Designing a minibinder for phosphopantetheine adenylyltransferase

The starting design is a 67-residue minibinder that lays a strand and a helix against phosphopantetheine adenylyltransferase from Bacillota. All structures and outcomes here are computed predictions, with no experiment to confirm them.

Target sequence: MKKIAVYNGSFDPVTNGHLDIIERAAKIFDILYVTVAIHPTKVGLFTIEQRKELLKKATAHLKNVIVDSTDELFMDYVKKVNGQVLIRGLRSTTDFDYELQYAQSNQYLNSQIEIMYLMTKPSHSFISSSVVKEIASYHKPLTGLVPECVEDALKKVYQDQ

Starting binder: ESLIIFVLKGNTLYFFFENASKEEMKEAVEIAIKQVKKYGLKLPDYVYYKEEDKDEIEVIPISELLK

Modelled complex:
Amino acid sequence: MKKIAVYNGSFDPVTNGHLDIIERAAKIFDILYVTVAIHPTKVGLFTIEQRKELLKKATAHLKNVIVDSTDELFMDYVKKVNGQVLIRGLRSTTDFDYELQYAQSNQYLNSQIEIMYLMTKPSHSFISSSVVKEIASYHKPLTGLVPECVEDALKKVYQDQ
Amino acid sequence: ESLIIFVLKGNTLYFFFENASKEEMKEAVEIAIKQVKKYGLKLPDYVYYKEEDKDEIEVIPISELLK
């Protein structure tokens, strides 16, 4: 039986913090879905297709990663792709309180789901799409924060400003 | 570099440590005991431990960590 995991996020854009989680999860599972969550009323910096393209470029070295997008309730999506494990990134063990509440609600919606929590590296714990976008808007280097393809895409967005 | 992985399977929270010191494992377990009681979860009386360069997985009793 293939072991399938799902890791979702906005990925607007993908960062090296996300990639740390993706690369570690890809080593564990037969298939890893990296799925862009679509929020119809929320405007992002990148379109869904741009986010997927950047994810595909950033994960091209990982043969078992499938880049996807969904606007469904996430647990319904997980069932649709026959996902067995939900991947969550954590900054520290002190964040358990919120993660365990979220886990119990997800298990209520999908009783077969198992949840794996991967701790982000301390050096990557501060990296968020919001922080990355703010740094890029001031035309500052993004070395070590995002993949090269993402840095190029952000420079292009802000070069007309 | 130490790594911490948690797996929630059903109502049981499993701990896996790689290259973690005894003190790091103790701290994580003490936090976990409080949280599993709060949310009605189970915690086995052991954790899994692995060194980065070895394939062997060691089972460490929680009682040994909490000394």
């Amino acid at each position: 039986m293939k072991k399938i995991a799902v890791y979702n996020g906005s990925f607007d854009p993908v960062t090296n913090g996300h990639l740390d989680i993706i690369e570690r999860a890809a080593k564990i599972f037969d298939i890893l879905y990296v799925t862009v969550a679509i929020h119809p009323t929320k405007v992002g910096l990148f379109t869904i297709e741009q986010r997927k393209e950047l994810l595909k470029k950033a994960t091209a070295h990982l043969k078992n990663v499938i880049v996807d997008s969904t606007d469904e309730l996430f647990m319904d999506y997980v069932k649709k792709v026959n996902g067995q494990v939900l991947i969550r990134g954590l900054r520290s063990t002190t964040d358990f309180d919120y993660e365990l509440q979220y886990a119990q609600s997800n298990q209520y919606l999908n009783s077969q789901i198992e949840i794996m929590y991967l701790m982000t590296k301390p050096s990557h714990s501060f990296i968020s799409s919001s922080v990355v976008k703010e740094i890029a808007s001031y035309h500052k280097p993004l070395t070590g924060l995002v993949p090269e393809c993402v840095e190029d895409a952000l420079k292009k967005v802000y070069q007309d400003q | 570099e130490s790594l911490i992985i948690f797996v929630l399977k059903g109502n049981t929270l499993y701990f896996f440590f790689e290259n973690a010191s005894k003190e790091e494992m103790k701290e994580a377990v003490e936090i976990a005991i409080k949280q599993v009681k709060k949310y009605g979860l189970k915690l086995p009386d052991y954790v899994y431990y692995k060194e980065e360069d070895k394939d062997e997985i060691e089972v460490i009793p929680i009682s040994e960590l909490l000394k």

The binder's first strand pairs with a target strand, through backbone hydrogen bonds from Phe6 to target Tyr117 and from Leu8 to target Ile115. Ile5 and Val7 rest on target Met116. The binder's first helix runs along the target helix bearing Thr93, Phe96, Asp97 and Leu100. Residues belong to the binder unless marked as the target's. Each step is made from, and compared with, the baseline, meaning the best design so far.

1. Q: What does Ala20Ile do?

A: Predicted affinity is lower, so the starting design remains the baseline. Ala20 lies in a loop with no lasting target contact, and the mutant cannot be placed reliably on the target. The contacts do not explain the loss.

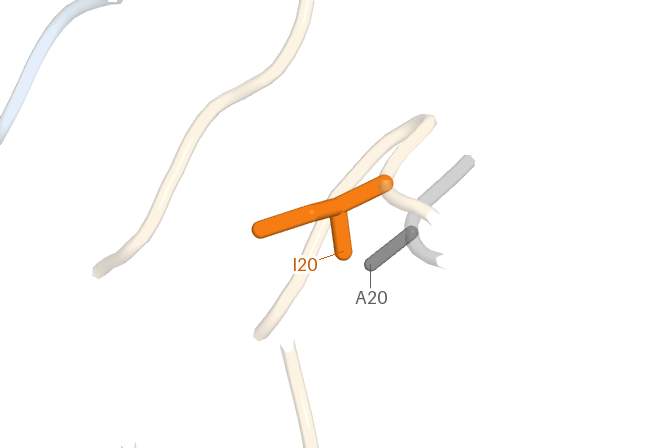
Ala20Ile is shown with the old side chain gray and the new one orange; target residues, blue in close-ups, are too distant to appear here. Only one of the repeated predictions is pictured each time, with dashes for its possible hydrogen bonds; the text counts only contacts that most of the models share.

2. Q: What follows from reversing a charge with Lys9Asp?

A: The mutation is computed to be unfavorable and is dropped. Lys9, on the first strand, forms a salt bridge with target Glu114, whereas the mutant's position is uncertain. Setting one carboxylate beside another probably introduces repulsion.

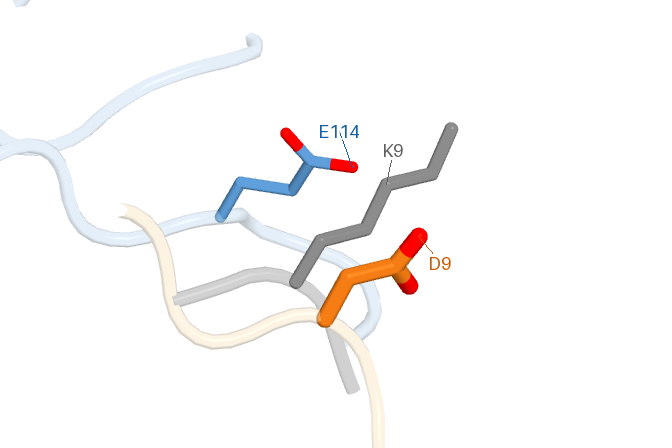
Lys9Asp is shown with target Glu114.

3. Q: How does Leu8Met + Gln35Asn fare?

A: Its predicted affinity is lower, and the baseline stands. Leu8 touches target Gln107 while pairing with the target strand, and Gln35 reaches from the helix to target Phe96. No dependable complex emerges for the mutant. A more flexible methionine or a shorter amide could each loosen the fit.

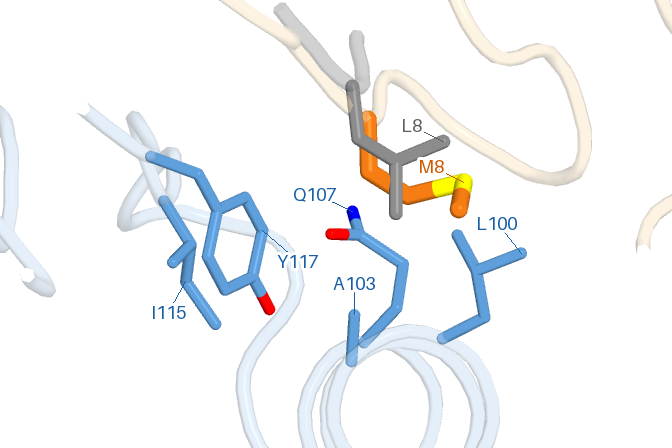
Leu8Met appears among target Leu100, Ala103, Gln107, Ile115 and Tyr117.

4. Q: What happens when Ser2Gly + Val36Ala trims two side chains?

A: The pair is computed to be favorable and enters the baseline. Neither position 2 on the first strand nor position 36 on the helix holds a steady target contact, before or after. Elsewhere, Glu1 gains contact with target Pro122 and Gln35 with target Asp97, while Leu8 and Gly10 leave target Gln107 and Tyr39 stops packing against target Asp97. The benefit seems indirect, perhaps a reseating of the binder.

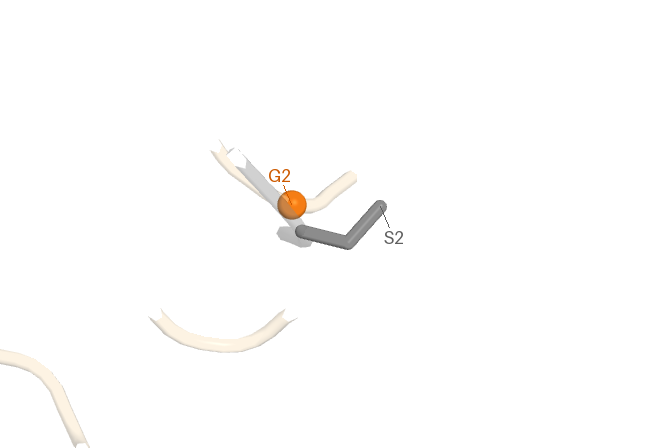
Ser2Gly is shown with no target residue near enough to draw.

5. Q: What comes of Val7Asp + Ala20Val + Tyr39Phe?

A: Predicted affinity is far lower, and none is kept. In the baseline, Val7 lies against target Met116, Ala20 makes no steady contact, and Tyr39 hydrogen-bonds to target Asp97 and Gln101. The mutant has no trustworthy placement. The new charge, the larger loop residue and the missing hydroxyl are all possible causes.

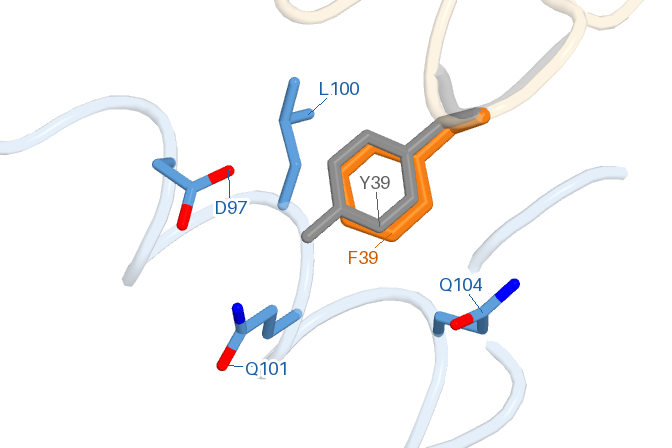
Tyr39Phe is drawn with target Asp97, Leu100, Gln101 and Gln104.

6. Q: And Glu1Asp + Val7Asp?

A: This pair is computed to be strongly unfavorable and is discarded. Glu1 touches target Pro122 and Val7 touches target Met116, but the mutant's contacts cannot be read with confidence. The first mutation only shortens an acid, so replacing the nonpolar valine looks the likelier cause.

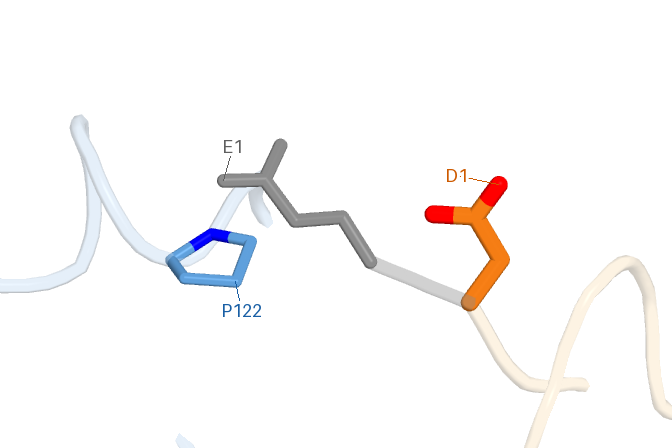
Glu1Asp is shown beside target Pro122.

7. Q: What does Val7Asp + Tyr39Phe give, with the loop left alone?

A: Predicted affinity is again far lower, leaving the baseline unchanged. The mutations alter the contact with target Met116 and the hydrogen-bonding group facing target Asp97 and Gln101, and no clear binding arrangement results. Ala20Val is evidently not needed for a loss as large as that in step 5.

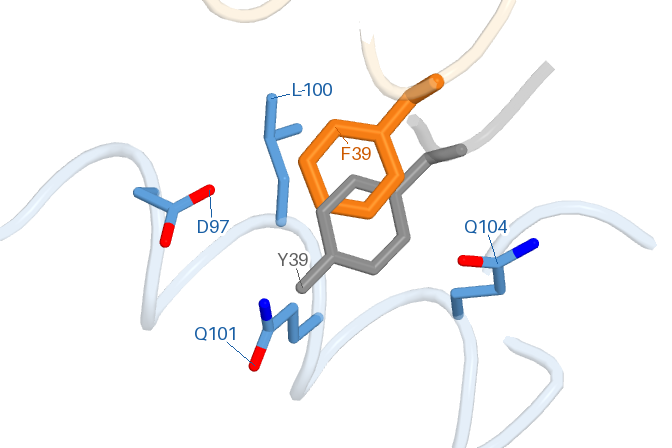
Target Asp97, Leu100, Gln101 and Gln104 accompany Tyr39Phe.

8. Q: How does Ile31Val + Tyr39Phe compare?

A: Predicted affinity is about the same, so the baseline is retained. Ile31 rests on target Thr93, whereas the smaller Val31 only grazes target Phe96. Phe39 gives up the hydrogen bonds but still lies against target Leu100, Gln101 and Gln104. The ring appears to matter more than its hydroxyl, which points to Val7Asp in step 7.

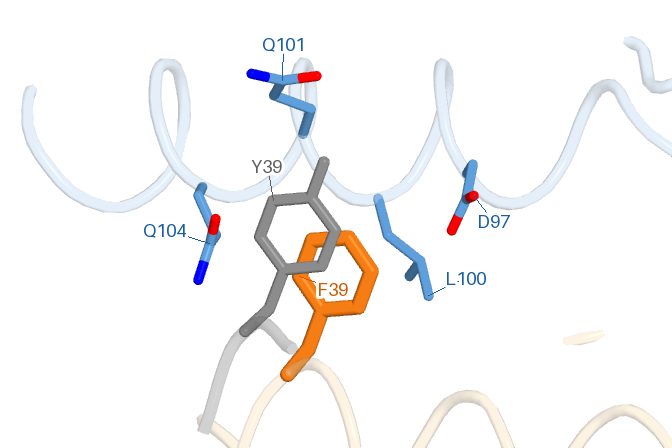
Tyr39Phe appears alongside target Asp97, Leu100, Gln101 and Gln104.

9. Q: What is the effect of Leu3Arg + Ile5Phe + Leu13Phe?

A: The set is computed to be highly unfavorable and is not adopted. On the first strand, Leu3 meets target Arg24 and Ile5 covers target Met116 and Leu118; on the second, Leu13 meets target Phe96. The mutant cannot be confidently positioned. Arginine facing arginine may repel, and either new ring may crowd a space suited to an aliphatic side chain.

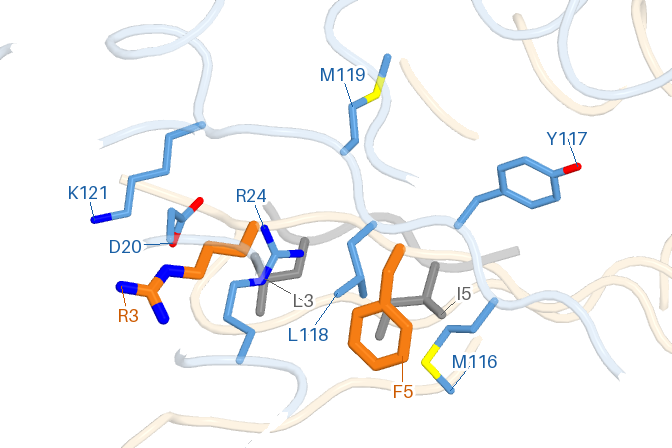
Ile5Phe and Leu3Arg are shown with target residues including Arg24, Met116 and Leu118.

10. Q: Where does Val7Asp + Ile31Val lead?

A: It leads to far lower predicted affinity, and the baseline holds. The original residues contact target Met116 and Thr93, respectively, while the mutant finds no convincing seat. Since Ile31Val is tolerated in step 8, suspicion again falls on the aspartate.

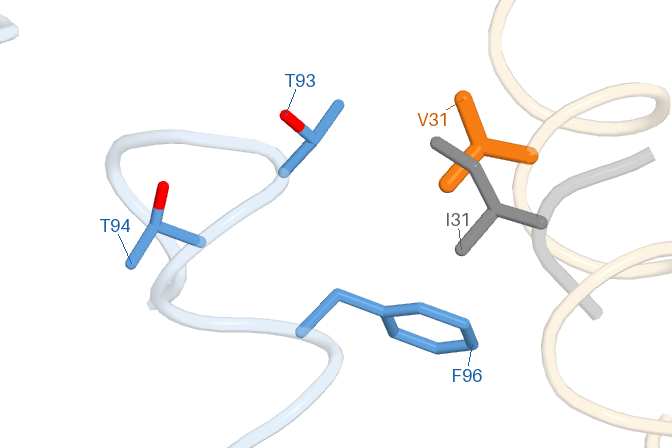
Ile31Val is drawn with target Thr93, Thr94 and Phe96.

11. Q: What about Leu8Phe + Lys38His?

A: Together they are computed to be very unfavorable, and both are dropped. Leu8 now nestles against target Leu109 and Ile115, and Lys38 on the helix forms a salt bridge with target Asp97. The mutant complex is too uncertain to interpret. Phenylalanine may be too bulky, and a shorter, mostly neutral histidine would replace lysine poorly.

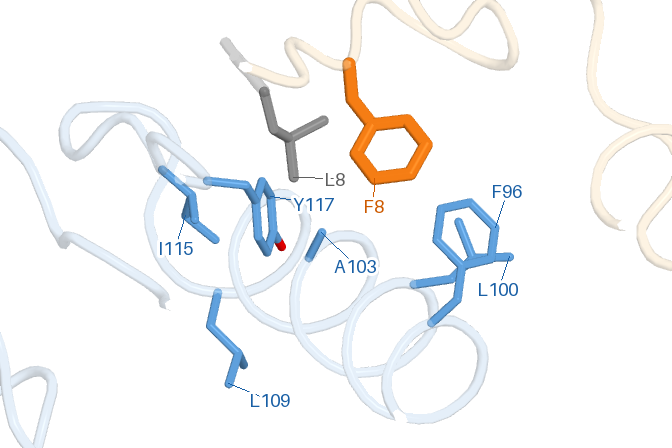
Leu8Phe appears with target residues including Leu100, Leu109, Ile115 and Tyr117.

12. Q: How does the design respond to Gln35Ala + Tyr39Phe?

A: Predicted affinity is higher, making this the new baseline. Gln35 hydrogen-bonds to target Asp97 and touches target Leu100, whereas Ala35 sits against target Phe96. Phe39 loses the tyrosine's hydrogen bonds but stays on target Leu100 and Gln101. A less polar helix face may suit this partly hydrophobic patch, though neither mutation is tested alone.

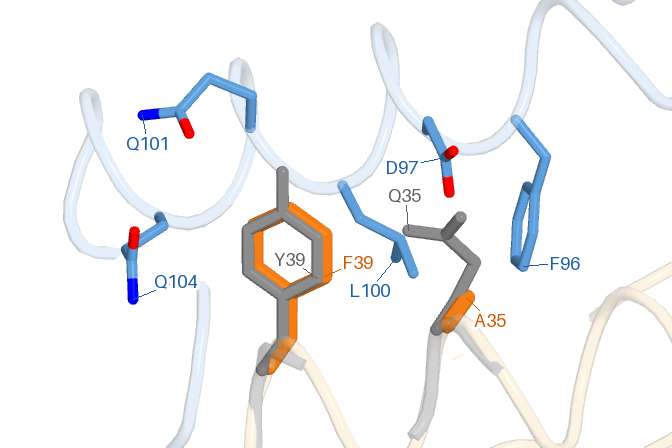
Tyr39Phe and Gln35Ala are shown with target Phe96, Asp97, Leu100, Gln101 and Gln104.

13. Q: What does Asn11Lys do in the loop after the first strand?

A: It is computed to be favorable and is carried forward. Asn11 brushes target Asn110, and Lys11 lightly touches target Leu109 as well. Meanwhile Gly10 loses a backbone hydrogen bond to target Asn110. These contacts leave the gain unexplained.

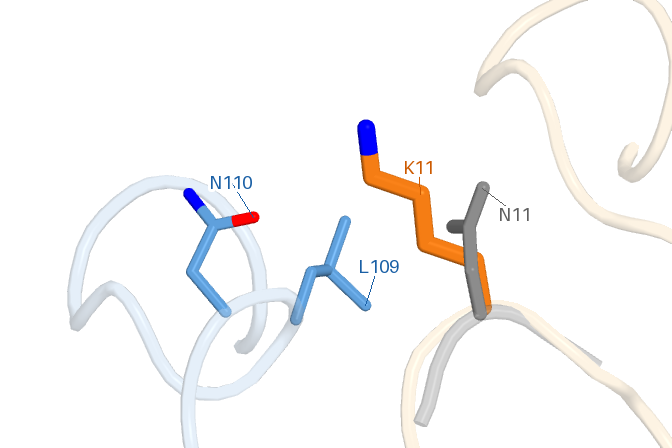
Asn11Lys is drawn beside target Leu109 and Asn110.

14. Q: What results from Glu1Asp + Ile31Val + Asp55Pro?

A: Predicted affinity is higher, and all three join the baseline. Glu1 rests on target Pro122, while Asp1 only skims target Lys121 and Pro122. Val31 keeps the contact with target Thr93, and loop position 55 has no steady partner either way. Elsewhere, Gly2 gains a backbone hydrogen bond with target Lys121, Leu3 reaches target Thr120, and Glu18 forms a salt bridge with target Arg24. Longer strand pairing may be the benefit, but no single mutation can be credited.

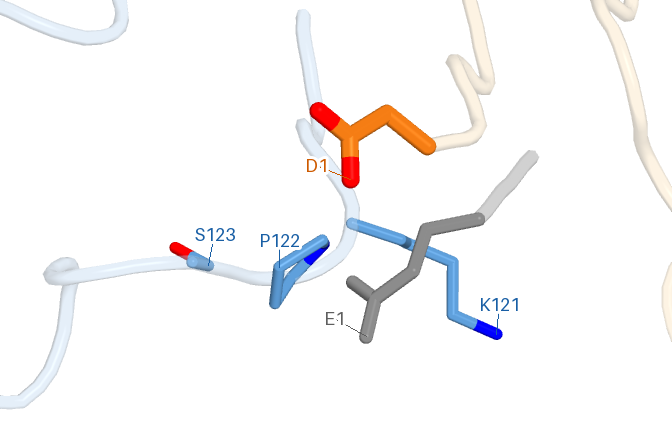
Glu1Asp appears with target Lys121, Pro122 and Ser123.

15. Q: How does Tyr14Ser + Ala20Val turn out?

A: The combination is computed to be favorable and becomes the baseline. Position 14, on the second strand, has no steady target contact in either form, while Val20 gains a faint one with target Lys121. Leu8 picks up target Tyr117, but Ile5 leaves target Leu118 and Lys9 loses its salt bridge with target Glu114. The cause of the gain is unclear, though that bridge appears dispensable.

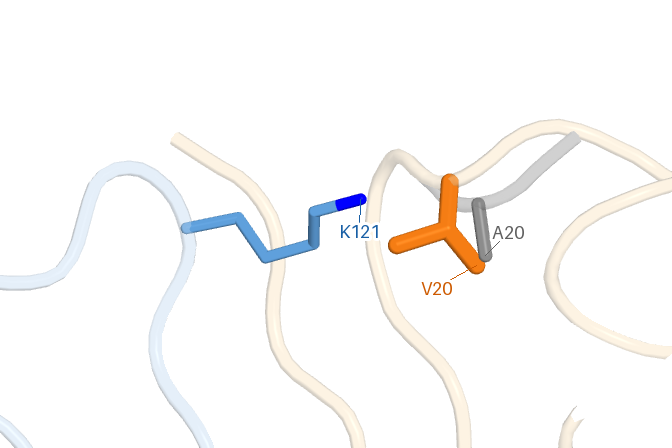
Ala20Val is shown near target Lys121.

16. Q: What happens with Leu13Tyr + Val31Glu?

A: Predicted affinity is much lower, so neither is retained. Leu13 lies against target Phe96, a contact Tyr13 does not maintain, while Glu31 still meets target Thr93. Phe6 also loses target Leu90, and Glu18 its salt bridge with target Arg24. Larger, more polar side chains plausibly disturb the hydrophobic cluster around target Phe96.

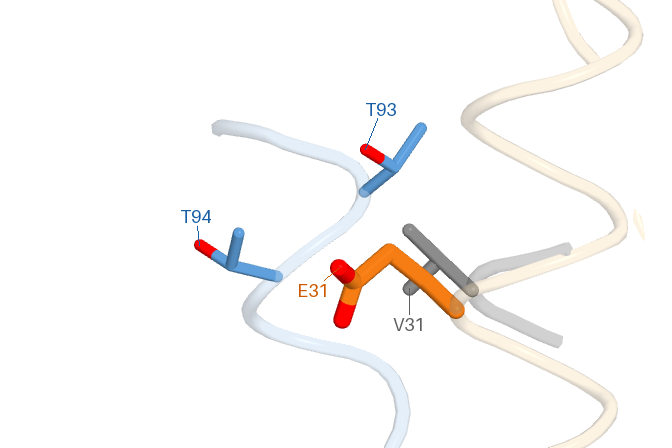
Val31Glu is drawn with target Thr93 and Thr94.

17. Q: What does Val7Asp + Glu30Leu do to this baseline?

A: The change is computed to be strongly unfavorable and is set aside. Val7 now touches both target Glu114 and Met116, whereas Glu30 on the helix has no regular partner on the target. The mutant lacks a reliable placement. Aspartate would put a charge against methionine and close to another acid, both probably costly.

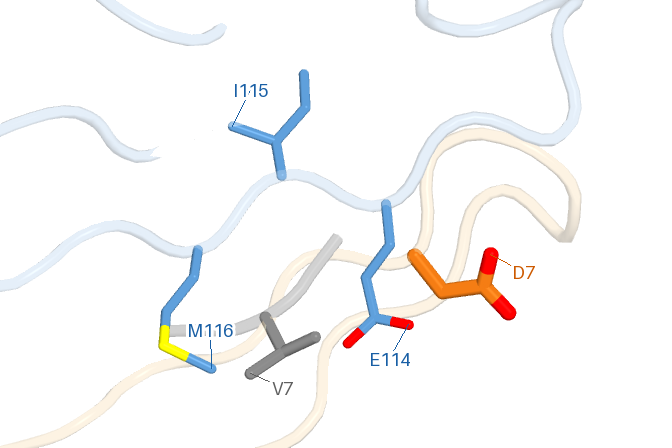
Val7Asp is shown with target Glu114, Ile115 and Met116.

18. Q: What is the outcome of Val7Asp + Ile33Lys?

A: Predicted affinity is far lower, and the baseline stays. Val7 sits on target Glu114 and Met116, Ile33 on the helix has no persistent target contact, and the mutant's arrangement is unresolved. Lysine might disturb the binder's own fold, but the aspartate offers the simpler explanation.

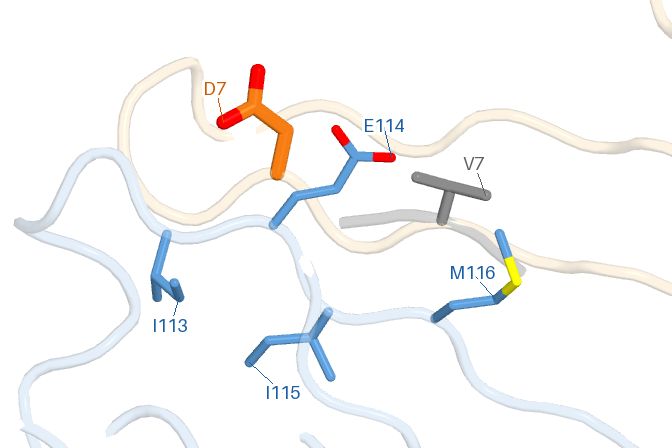
Val7Asp appears with target Ile113, Glu114, Ile115 and Met116.

19. Q: How does Val7Asp + Val59Ile perform?

A: It is computed to be highly unfavorable and is not kept. Val59, on the fourth strand, makes no steady target contact, unlike Val7, and the mutant again cannot be placed with confidence. Val7Asp is never tried alone, yet a large loss with every partner, even one this conservative, strongly implicates it.

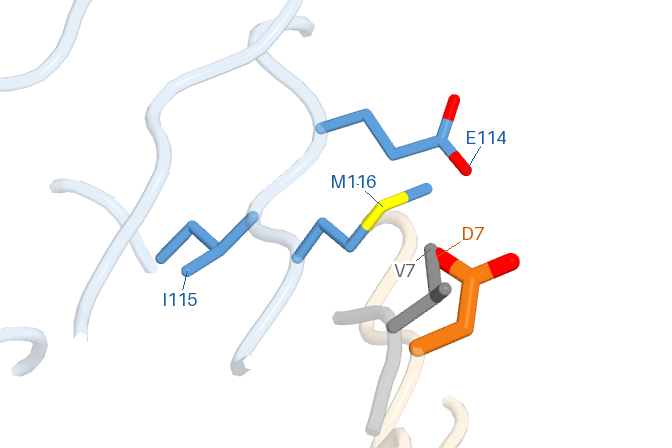
Target Glu114, Ile115 and Met116 are drawn around Val7Asp.

The best design overall is the baseline from step 15, which combines the mutations of steps 4, 12, 13, 14 and 15. Its predicted affinity is far higher than that of the start, and its interface is modelled with confidence.

Final binder: DGLIIFVLKGKTLSFFFENVSKEEMKEAVEVAIKAAKKFGLKLPDYVYYKEEDKPEIEVIPISELLK

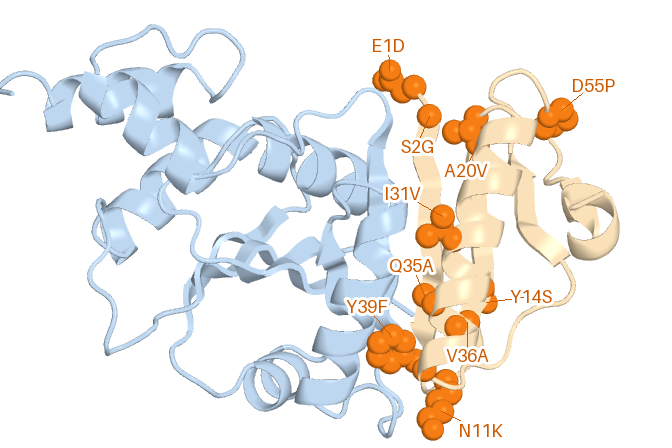
The whole final complex shows the target in pale blue and the binder in pale orange, with side chains that differ from the start as orange spheres.

What, then, does this target want? The predictions favor extended strand pairing, with the backbones of Gly2, Ile4, Phe6 and Leu8 bonded to target Lys121, Met119, Tyr117 and Ile115. They favor nonpolar side chains along that strand: Leu3 on target Leu118, Ile5 and Val7 on target Met116, the ring of Phe6 by target Leu90 and Phe96, and Leu8 on target Leu109.

Against the target helix, they favor a compact, mostly nonpolar surface. Leu13 and Ala32 meet target Phe96, Val31 meets target Thr93, position 35 is small, and Phe39 and Leu41 cover target Leu100. Complementary charges complete the interface, pairing Glu18 with target Arg24, Glu24 with target Lys121, and Lys38 with target Asp97.

The predictions argue against aspartate near target Glu114, at binder position 9 and especially 7. On evidence from combined mutations only, they also discourage aromatic rings at binder positions 5, 8 and 13, arginine at 3, glutamate at 31 and histidine at 38.